An isoleucine on a loop of the target, a HIT domain-containing protein from Amnibacterium, lay within reach of both helices of a 69-residue minibinder. All structures and outcomes described here came from computation, not from experiment.

Target sequence: MAERVGTEPSVFTRILRGEIPSEIVLQTDDVFVIRDIAPQAPVHLLVVPKTDAYRDVTELAAADPKLLASMVEVARTAAEQAGAADFRLVFNTGAGAGQTVFHVHAHVLAAGRRHADGAAPTGLDERTMTGGMPDGEEA

Starting binder: PPPPSEEEIAAQRRRHDDLMYESFELEHERMESGAGGPDSPINRALRRKRRELRRARRRLLRYFRAARR

This is the structural model for those sequences.
Amino acid sequence: MAERVGTEPSVFTRILRGEIPSEIVLQTDDVFVIRDIAPQAPVHLLVVPKTDAYRDVTELAAADPKLLASMVEVARTAAEQAGAADFRLVFNTGAGAGQTVFHVHAHVLAAGRRHADGAAPTGLDERTMTGGMPDGEEA
Amino acid sequence: PPPPSEEEIAAQRRRHDDLMYESFELEHERMESGAGGPDSPINRALRRKRRELRRARRRLLRYFRAARR
């Protein structure tokens, strides 16, 4: 369990409080969505619970599986609003998997919108879907 | 070399978080200013800050991994 909850607010909590400027592109009572500040795909969103009680998805799933389900539903809605029917939903668990902020969050990664002439969207290549860790990629 | 101390790790985390904060501030300034094309001063500053942030993320992850040893 995160034993020092409330010691220092995460960047995500500071954004929620309005201390750091960022557009919240979607929110519910319990979850909010922002754009990743250093995007790795044409659509790169972060889905974040408003509570800071859980460091990663394994803690969240054990303590509040309904909130986890809500995050997944919000992720789908956010992807649809961004024009993406298909997306990768990624939780990084632990520093070895590239987690740098220990306030649980999910990455939504997707290609851009389809062009008006029906041309395929650009941007989400095979490495993004199979090779890269969206948060904290290795040098 | 010895593994990094908890204080060294905390300092790298703070640096990473500060760079995230600065990146959000620059993006906000860019949006408000309506600054021009990709070579404008604000866009160059944002690209530079994002590179700094990516480097800081890699450093922080190296510190976390070294501390697990």
């Amino acid at each position: 369990m995160a034993e020092r909850v409330g010691t220092e607010p995460s960047v995500f909590t500071r954004i929620l409080r309005g201390e750091i400027p960022s557009e919240i592109v979607l929110q519910t009572d319990d979850v909010f969505v922002i754009r990743d500040i250093a995007p790795q795909a044409p659509v790169h969103l972060l889905v974040v619970p408003k509570t800071d009680a859980y460091r990663d998805v394994t803690e969240l799933a054990a303590a509040d599986p309904k909130l986890l389900a809500s995050m997944v539903e919000v992720a789908r809605t956010a992807a649809e609003q961004a024009g993406a029917a298909d997306f990768r939903l990624v939780f990084n668990t632990g520093a070895g998997a590239g987690q740098t902020v220990f306030h649980v969050h999910a990455h939504v990664l997707a290609a851009g919108r389809r062009h008006a002439d029906g041309a395929a969207p650009t941007g989400l290549d095979e490495r993004t879907m199979t090779g890269g860790m969206p948060d904290g990629e290795e040098a | 070399p010895p593994p990094p101390s908890e204080e060294e790790i905390a300092a790298q985390r703070r640096r990473h978080d500060d760079l995230m904060y600065e990146s959000f501030e620059l993006e906000h300034e860019r949006m408000e200013s309506g600054a021009g094309g990709p070579d404008s001063p604000i866009n160059r500053a944002l690209r530079r800050k994002r590179r700094e942030l990516r480097r800081a993320r890699r450093r922080l992850l190296r510190y976390f991994r070294a501390a697990r040893r």

That residue was Ile37. Binder helix 1 also covered target Val11, Ile15, Ile20, Pro21 and Ser22, while helix 2 reached the stretch from Ala95 to Phe102. Each design changed the best binder so far, called the parent.

## Design 1: Arg50His/Leu60Phe

Binder Arg50 hydrogen-bonded to the backbone of target Ile37 and touched Ala38; binder Leu60 rested on target Thr100. Against the target, the Arg50His/Leu60Phe form was predicted to perform worse than the parent. No reliable pose emerged. Histidine may have been too short for the backbone bond, but neither change was tested alone.

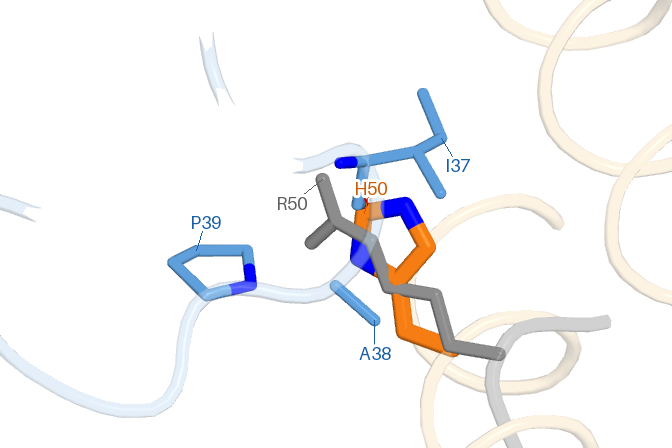
Arg50His beside target Ile37, Ala38 and Pro39, with the old side chain gray, the new one orange and target residues blue. Only one of the repeated predictions is pictured each time, with dashes for its possible hydrogen bonds; the description keeps to bonds found in a majority of the models.

## Design 2: Arg50Ile/Leu53Ile

Binder Leu53 grazed target Ile37 and Ala38, the residues held by binder Arg50. With Arg50Ile/Leu53Ile, the binder likely ranked below the parent in predicted binding. The complex could not be modelled with confidence. An isoleucine side chain cannot donate a hydrogen bond, so losing arginine was again a plausible cause.

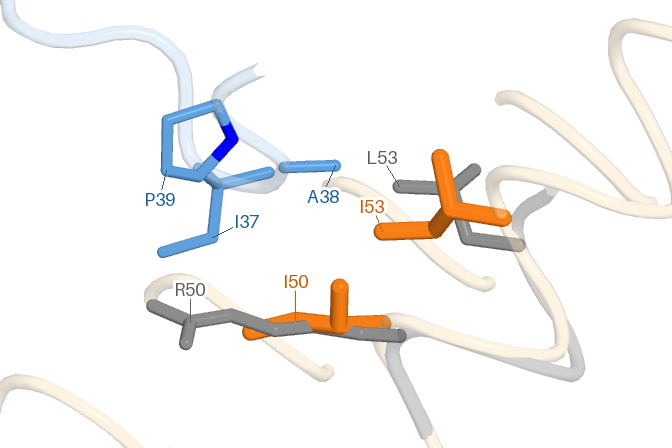
Arg50Ile/Leu53Ile beside target Ile37, Ala38 and Pro39.

## Design 3: Met20Tyr/Tyr21Asn/Ser23Leu

Binder Met20, Tyr21 and Ser23 touched target Val11, Ile20 and Ile37, respectively. The Met20Tyr/Tyr21Asn/Ser23Leu variant was computed to be a weaker binder than the parent. Those contacts all survived, while binder Tyr20 added target Ile37 and binder Arg57 reached target Asp135. The contacts did not explain the decline.

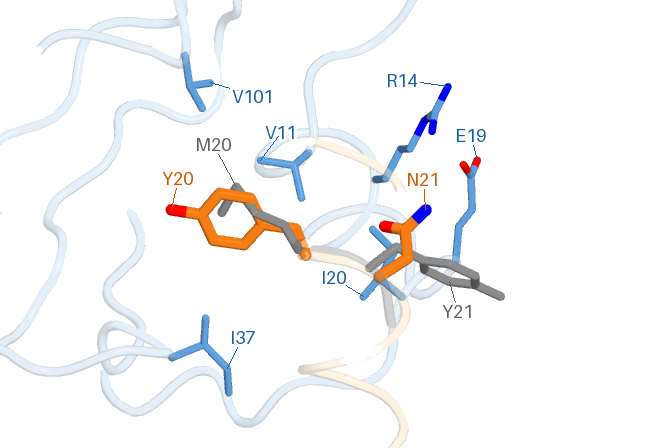
Met20Tyr/Tyr21Asn with target Val11, Ile20 and Ile37.

## Design 4: Glu25Phe/Leu60Ser

Binder Glu25 lay against target Pro21, and binder Leu60 against target Thr100. The Glu25Phe/Leu60Ser form was predicted to perform far worse than the parent. Its placement was uncertain. Serine may have removed useful nonpolar cover from Thr100, although the two effects could not be separated.

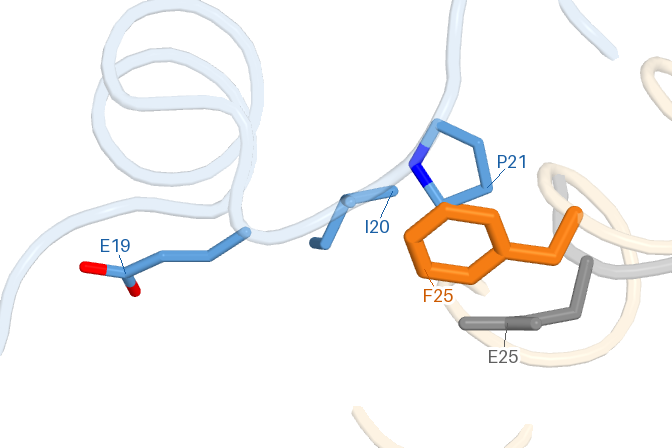
Glu25Phe laid onto the parent's pose, near target Glu19, Ile20 and Pro21.

## Design 5: His16Gln/Glu25Met

Binder His16 brushed target Thr100 and Val101, while binder Glu25 met target Pro21. With His16Gln/Glu25Met, the binder was expected to rank alongside the parent, which was retained. Glutamine hydrogen-bonded to Thr100 and methionine kept the proline contact. The new bond may only have repaid the cost of displacing water.

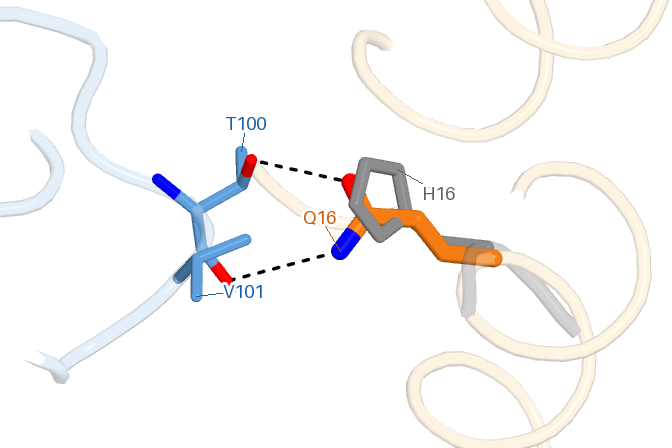
His16Gln beside target Thr100 and Val101.

## Design 6: Asp17Glu/Phe24Tyr/Glu25Phe

Binder Phe24 sat among target Ile15, Ile20, Ser22 and Ile37; binder Asp17 and Glu25 touched target Val11 and Pro21, respectively. The Asp17Glu/Phe24Tyr/Glu25Phe variant was predicted to bind more strongly and became the parent.

Tyr24 kept the old ring's contacts and added target Val11, while Phe25 spanned target Ile20 and Pro21. Binder Glu17 made no lasting contact, and binder Met20 gained target Val101. Fuller coverage of this nonpolar patch probably helped, though no single change could be credited.

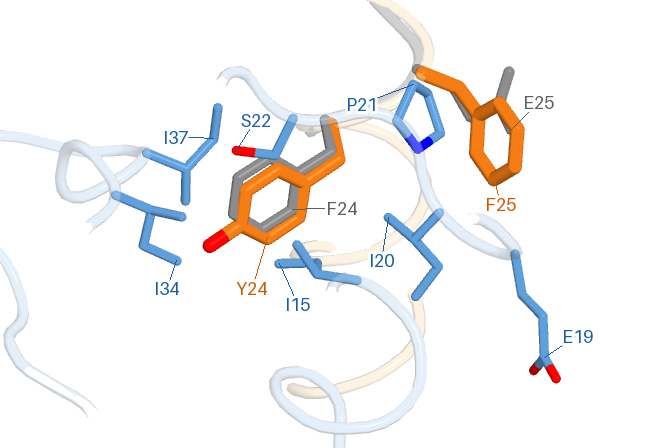
Phe24Tyr/Glu25Phe with target Ile15, Ile20, Pro21, Ser22 and Ile37.

## Design 7: Tyr24Arg/Phe25Trp

Binder Tyr24 occupied the isoleucine-rich patch, with Phe25 beside it on target Ile20 and Pro21. Against the target, the modelled Tyr24Arg/Phe25Trp form performed far worse than the parent. No dependable arrangement was found. A charge among nonpolar side chains would be costly, and tryptophan's bulk may have added strain.

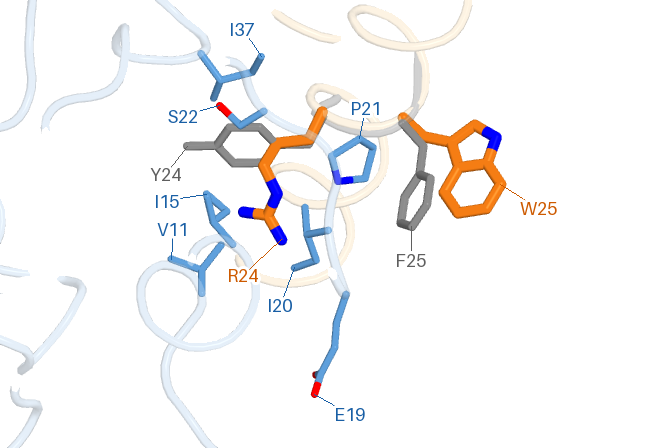
Tyr24Arg/Phe25Trp laid onto the parent's pose, near target Ile15, Ile20, Pro21 and Ile37.

## Design 8: His16Thr/Phe25His

Binder His16 skimmed target Thr100, and binder Phe25 covered target Ile20 and Pro21. With His16Thr/Phe25His, the binder was predicted to rank below the parent. Neither new residue held a steady contact. Binder Arg57 and Leu61 also lost target Thr100, and Leu61 lost target Gly98. The more polar histidine ring perhaps suited Ile20 and Pro21 less well.

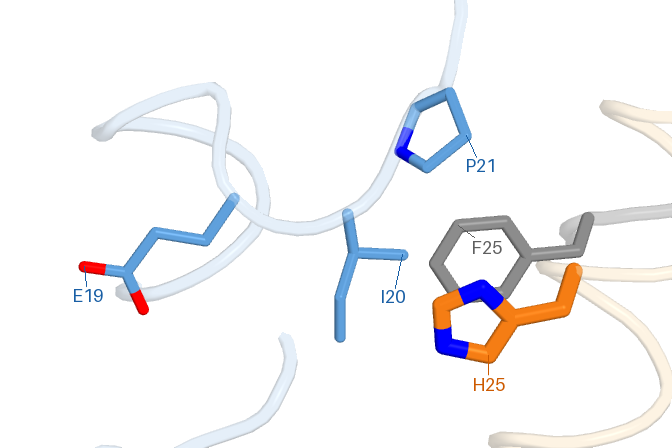
Phe25His beside target Glu19, Ile20 and Pro21.

## Design 9: Ser23Leu/Phe64Leu

Binder Ser23 touched target Ile37, and binder Phe64 touched target Ala95. The Ser23Leu/Phe64Leu variant was computed to be a stronger binder than the parent and replaced it.

Both leucines kept those partners. Binder Arg65 now touched Ala95 and hydrogen-bonded to its backbone, while binder Met20 lost target Val101. Leucine plausibly matched Ile37 better than serine did, but design 3 had shown that this change did not guarantee a gain.

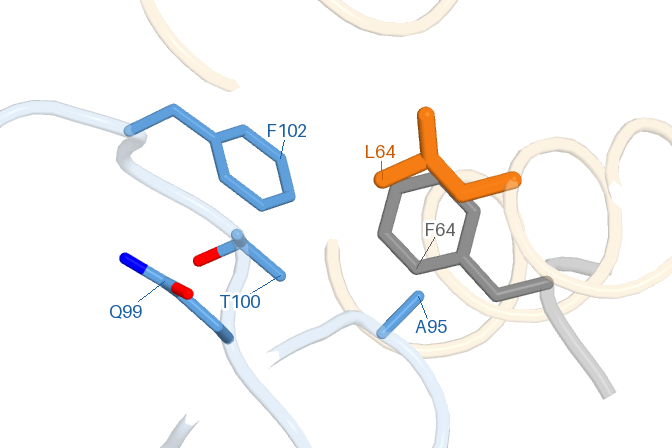
Phe64Leu with target Ala95, Gln99, Thr100 and Phe102.

## Design 10: Arg50Met/Leu61His

Binder Arg50 bonded to the target's Ile37 backbone, and binder Leu61 lay across target Ala95, Gly98 and Thr100. The Arg50Met/Leu61His form was predicted to perform far worse than the parent.

Methionine only grazed target Ile37 and Ala38. Histidine bonded to the Ala95 backbone and touched target Gly98 and Met133. Binder Arg54 gained a backbone bond to target Pro39, but binder Arg57 and Arg65 lost theirs to Gly98 and Ala95. The new bonds apparently could not offset the lost contacts.

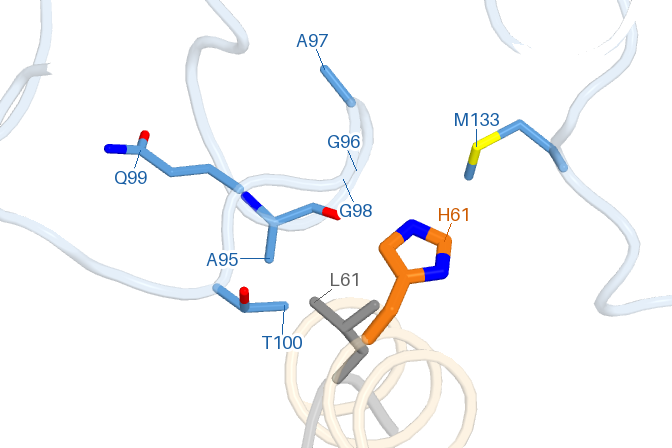
Leu61His with target Ala95, Gly98, Thr100 and Met133.

## Design 11: Tyr24Ile/Arg57Met

Binder Tyr24 covered the nonpolar patch, while binder Arg57 hydrogen-bonded to the target backbone at Gly98 and Asp135. With Tyr24Ile/Arg57Met, the binder was expected to rank far below the parent.

Isoleucine touched target Ile20, Pro21 and Ile37 but missed Val11, Ile15 and Ser22. Methionine met Asp135 without bonding, and binder Leu61 and Arg65 lost target Ala95. Reduced coverage and lost hydrogen bonds may both have mattered.

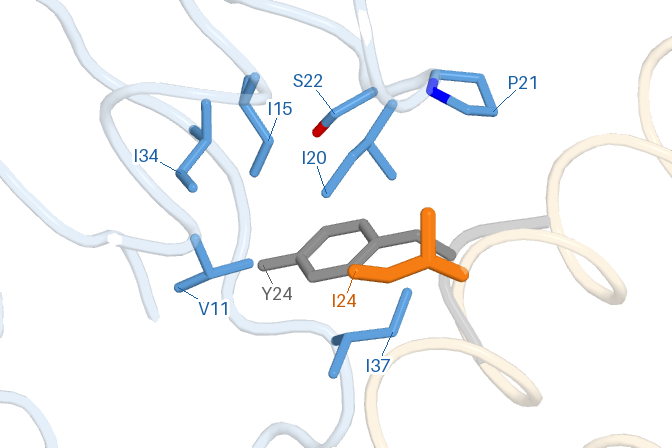
Tyr24Ile with target Val11, Ile15, Ile20, Pro21 and Ile37.

## Design 12: Tyr21Ser/Arg65Leu

Binder Tyr21 rested on target Val11 and Ile20; binder Arg65 touched target Ala95 and Gly96 and bonded to the Ala95 backbone. The Tyr21Ser/Arg65Leu variant was a stronger predicted binder and became the parent.

Serine kept Ile20 and leucine kept Ala95, without the hydrogen bond. The pose shifted, and binder Met20 and Phe25 regained target Val101 and Ile20, respectively. Smaller side chains may have let the helices settle more favorably.

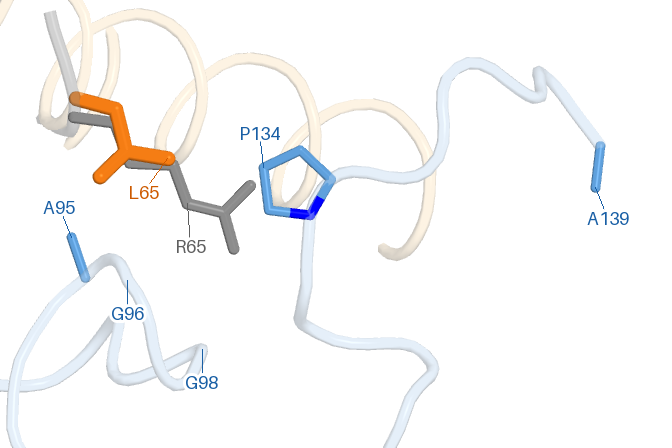
Arg65Leu near target Ala95, Gly96 and Gly98.

## Design 13: Phe25Glu/Arg55Glu/Leu65Arg

Binder Phe25 covered target Ile20 and Pro21, binder Leu65 touched target Ala95, and binder Arg55 had no consistent target partner. Against the target, the Phe25Glu/Arg55Glu/Leu65Arg form was computed to perform worse than the parent. Glu25 kept only Pro21, Glu55 remained unengaged, and Arg65 restored the Ala95 backbone bond. Losing the ring on Ile20 was one possible cause.

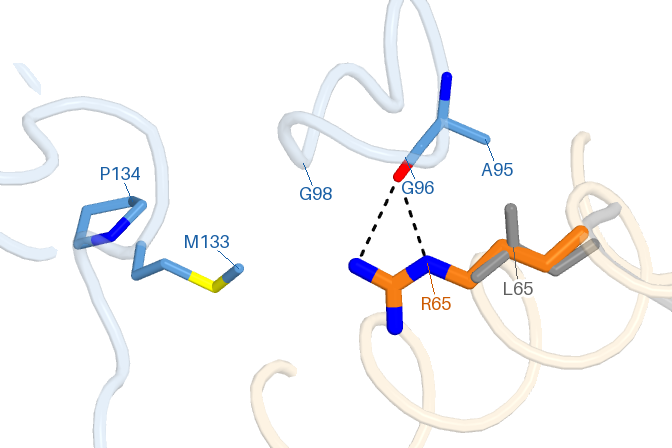
Leu65Arg near target Ala95, Gly96 and Met133.

## Design 14: Arg13Tyr/Glu17Gly

Binder Arg13 brushed target Phe102, and binder Glu17 now bonded to the backbone of target Val11. With Arg13Tyr/Glu17Gly, the binder was predicted to rank alongside the parent, which was kept.

Tyrosine lay against Phe102 and bonded to its backbone, while glycine made no stable contact. Binder His16 gained a bond to target Thr100, and binder Arg57 touched target Gly98. Gains and losses may have cancelled.

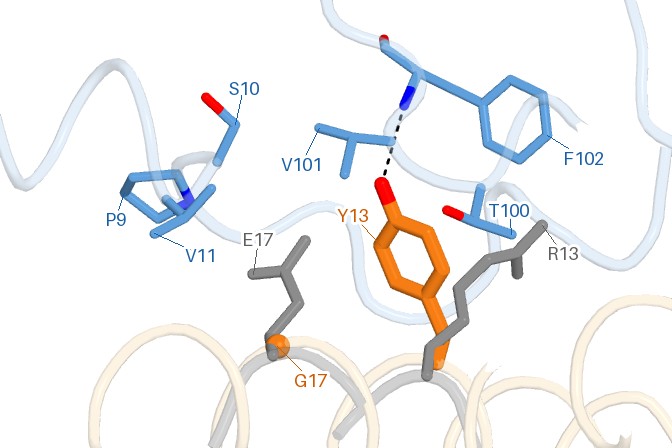
Arg13Tyr/Glu17Gly with target Val11, Thr100 and Phe102.

## Design 15: His16Asn/Asp18Tyr/Glu27Tyr

Binder Glu27 lay on target Ile37, binder His16 grazed target Thr100 and Val101, and binder Asp18 lacked a steady target contact. The His16Asn/Asp18Tyr/Glu27Tyr variant was modelled as a far weaker binder than the parent. Tyr27 kept Ile37 and bonded to its backbone, while Asn16 and Tyr18 were unengaged. These contacts left so large a drop unexplained.

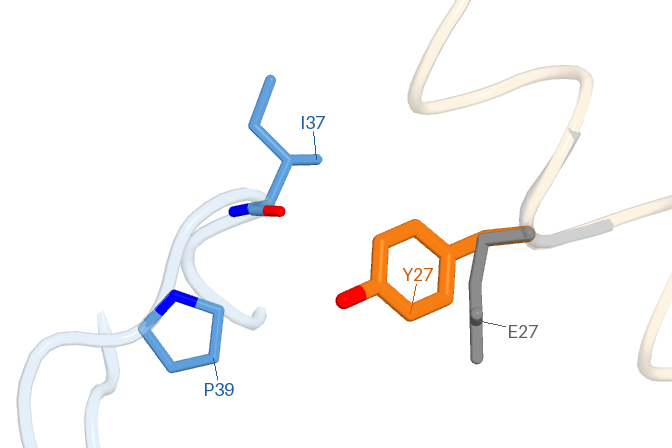
Glu27Tyr beside target Ile37 and Pro39.

## Design 16: Tyr24Ala/Leu61Pro

Binder Tyr24 spanned the nonpolar patch, and binder Leu61 touched target Ala95, Gly98, Thr100 and Met133. The Tyr24Ala/Leu61Pro form was predicted to perform far worse than the parent. It could not be placed reliably. Alanine lacks the ring and proline disrupts helices, so both contact surfaces may have suffered.

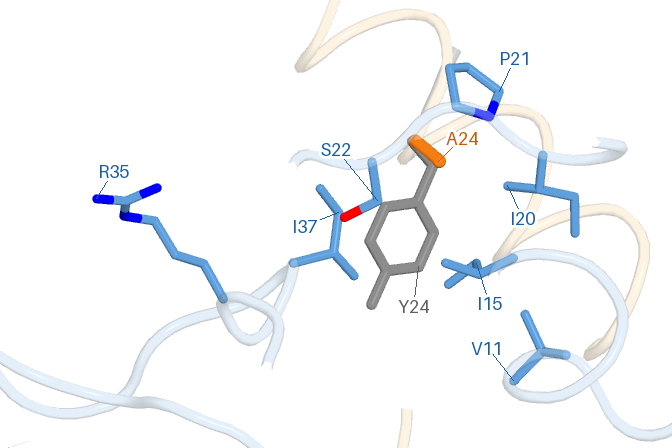
Tyr24Ala laid onto the parent's pose, near target Val11, Ile15, Ile20 and Ile37.

## The resulting binder

Design 12 was the best overall, ranking far above the start in predicted binding, with a confidently modelled interface. It carried Asp17Glu/Tyr21Ser/Ser23Leu/Phe24Tyr/Glu25Phe/Phe64Leu/Arg65Leu.

Final binder: PPPPSEEEIAAQRRRHEDLMSELYFLEHERMESGAGGPDSPINRALRRKRRELRRARRRLLRYLLAARR

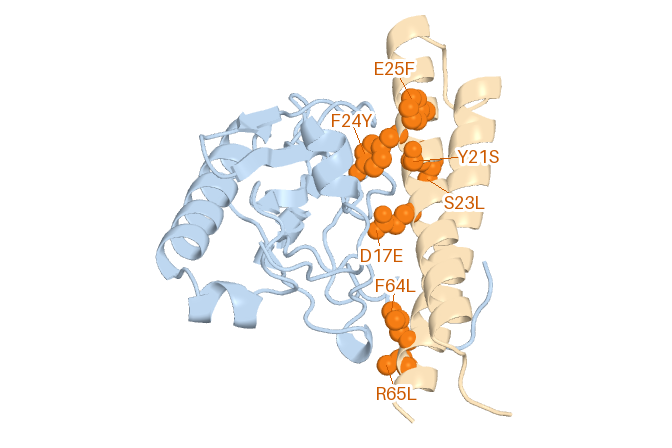
The final complex, with the target pale blue, the binder pale orange and side chains that differ from the start as orange spheres.

On binder helix 1, the predictions favored broad nonpolar coverage: tyrosine at 24 among target Val11, Ile15, Ile20 and Ile37, phenylalanine at 25 over target Ile20 and Pro21, and leucine at 23 against Ile37. Methionine at 20 and a small serine at 21 completed that face. On helix 2, they favored arginine at 50 for the Ile37 backbone, and leucines at 60, 61, 64 and 65 for the target surface around Ala95 and Thr100.

They disfavored designs that replaced binder Arg50, Leu60 or Leu61, or removed the ring at 24. Extra hydrogen bonds were no dependable route to stronger predicted binding. Because changes always came in groups, each preference for a single position remained an inference.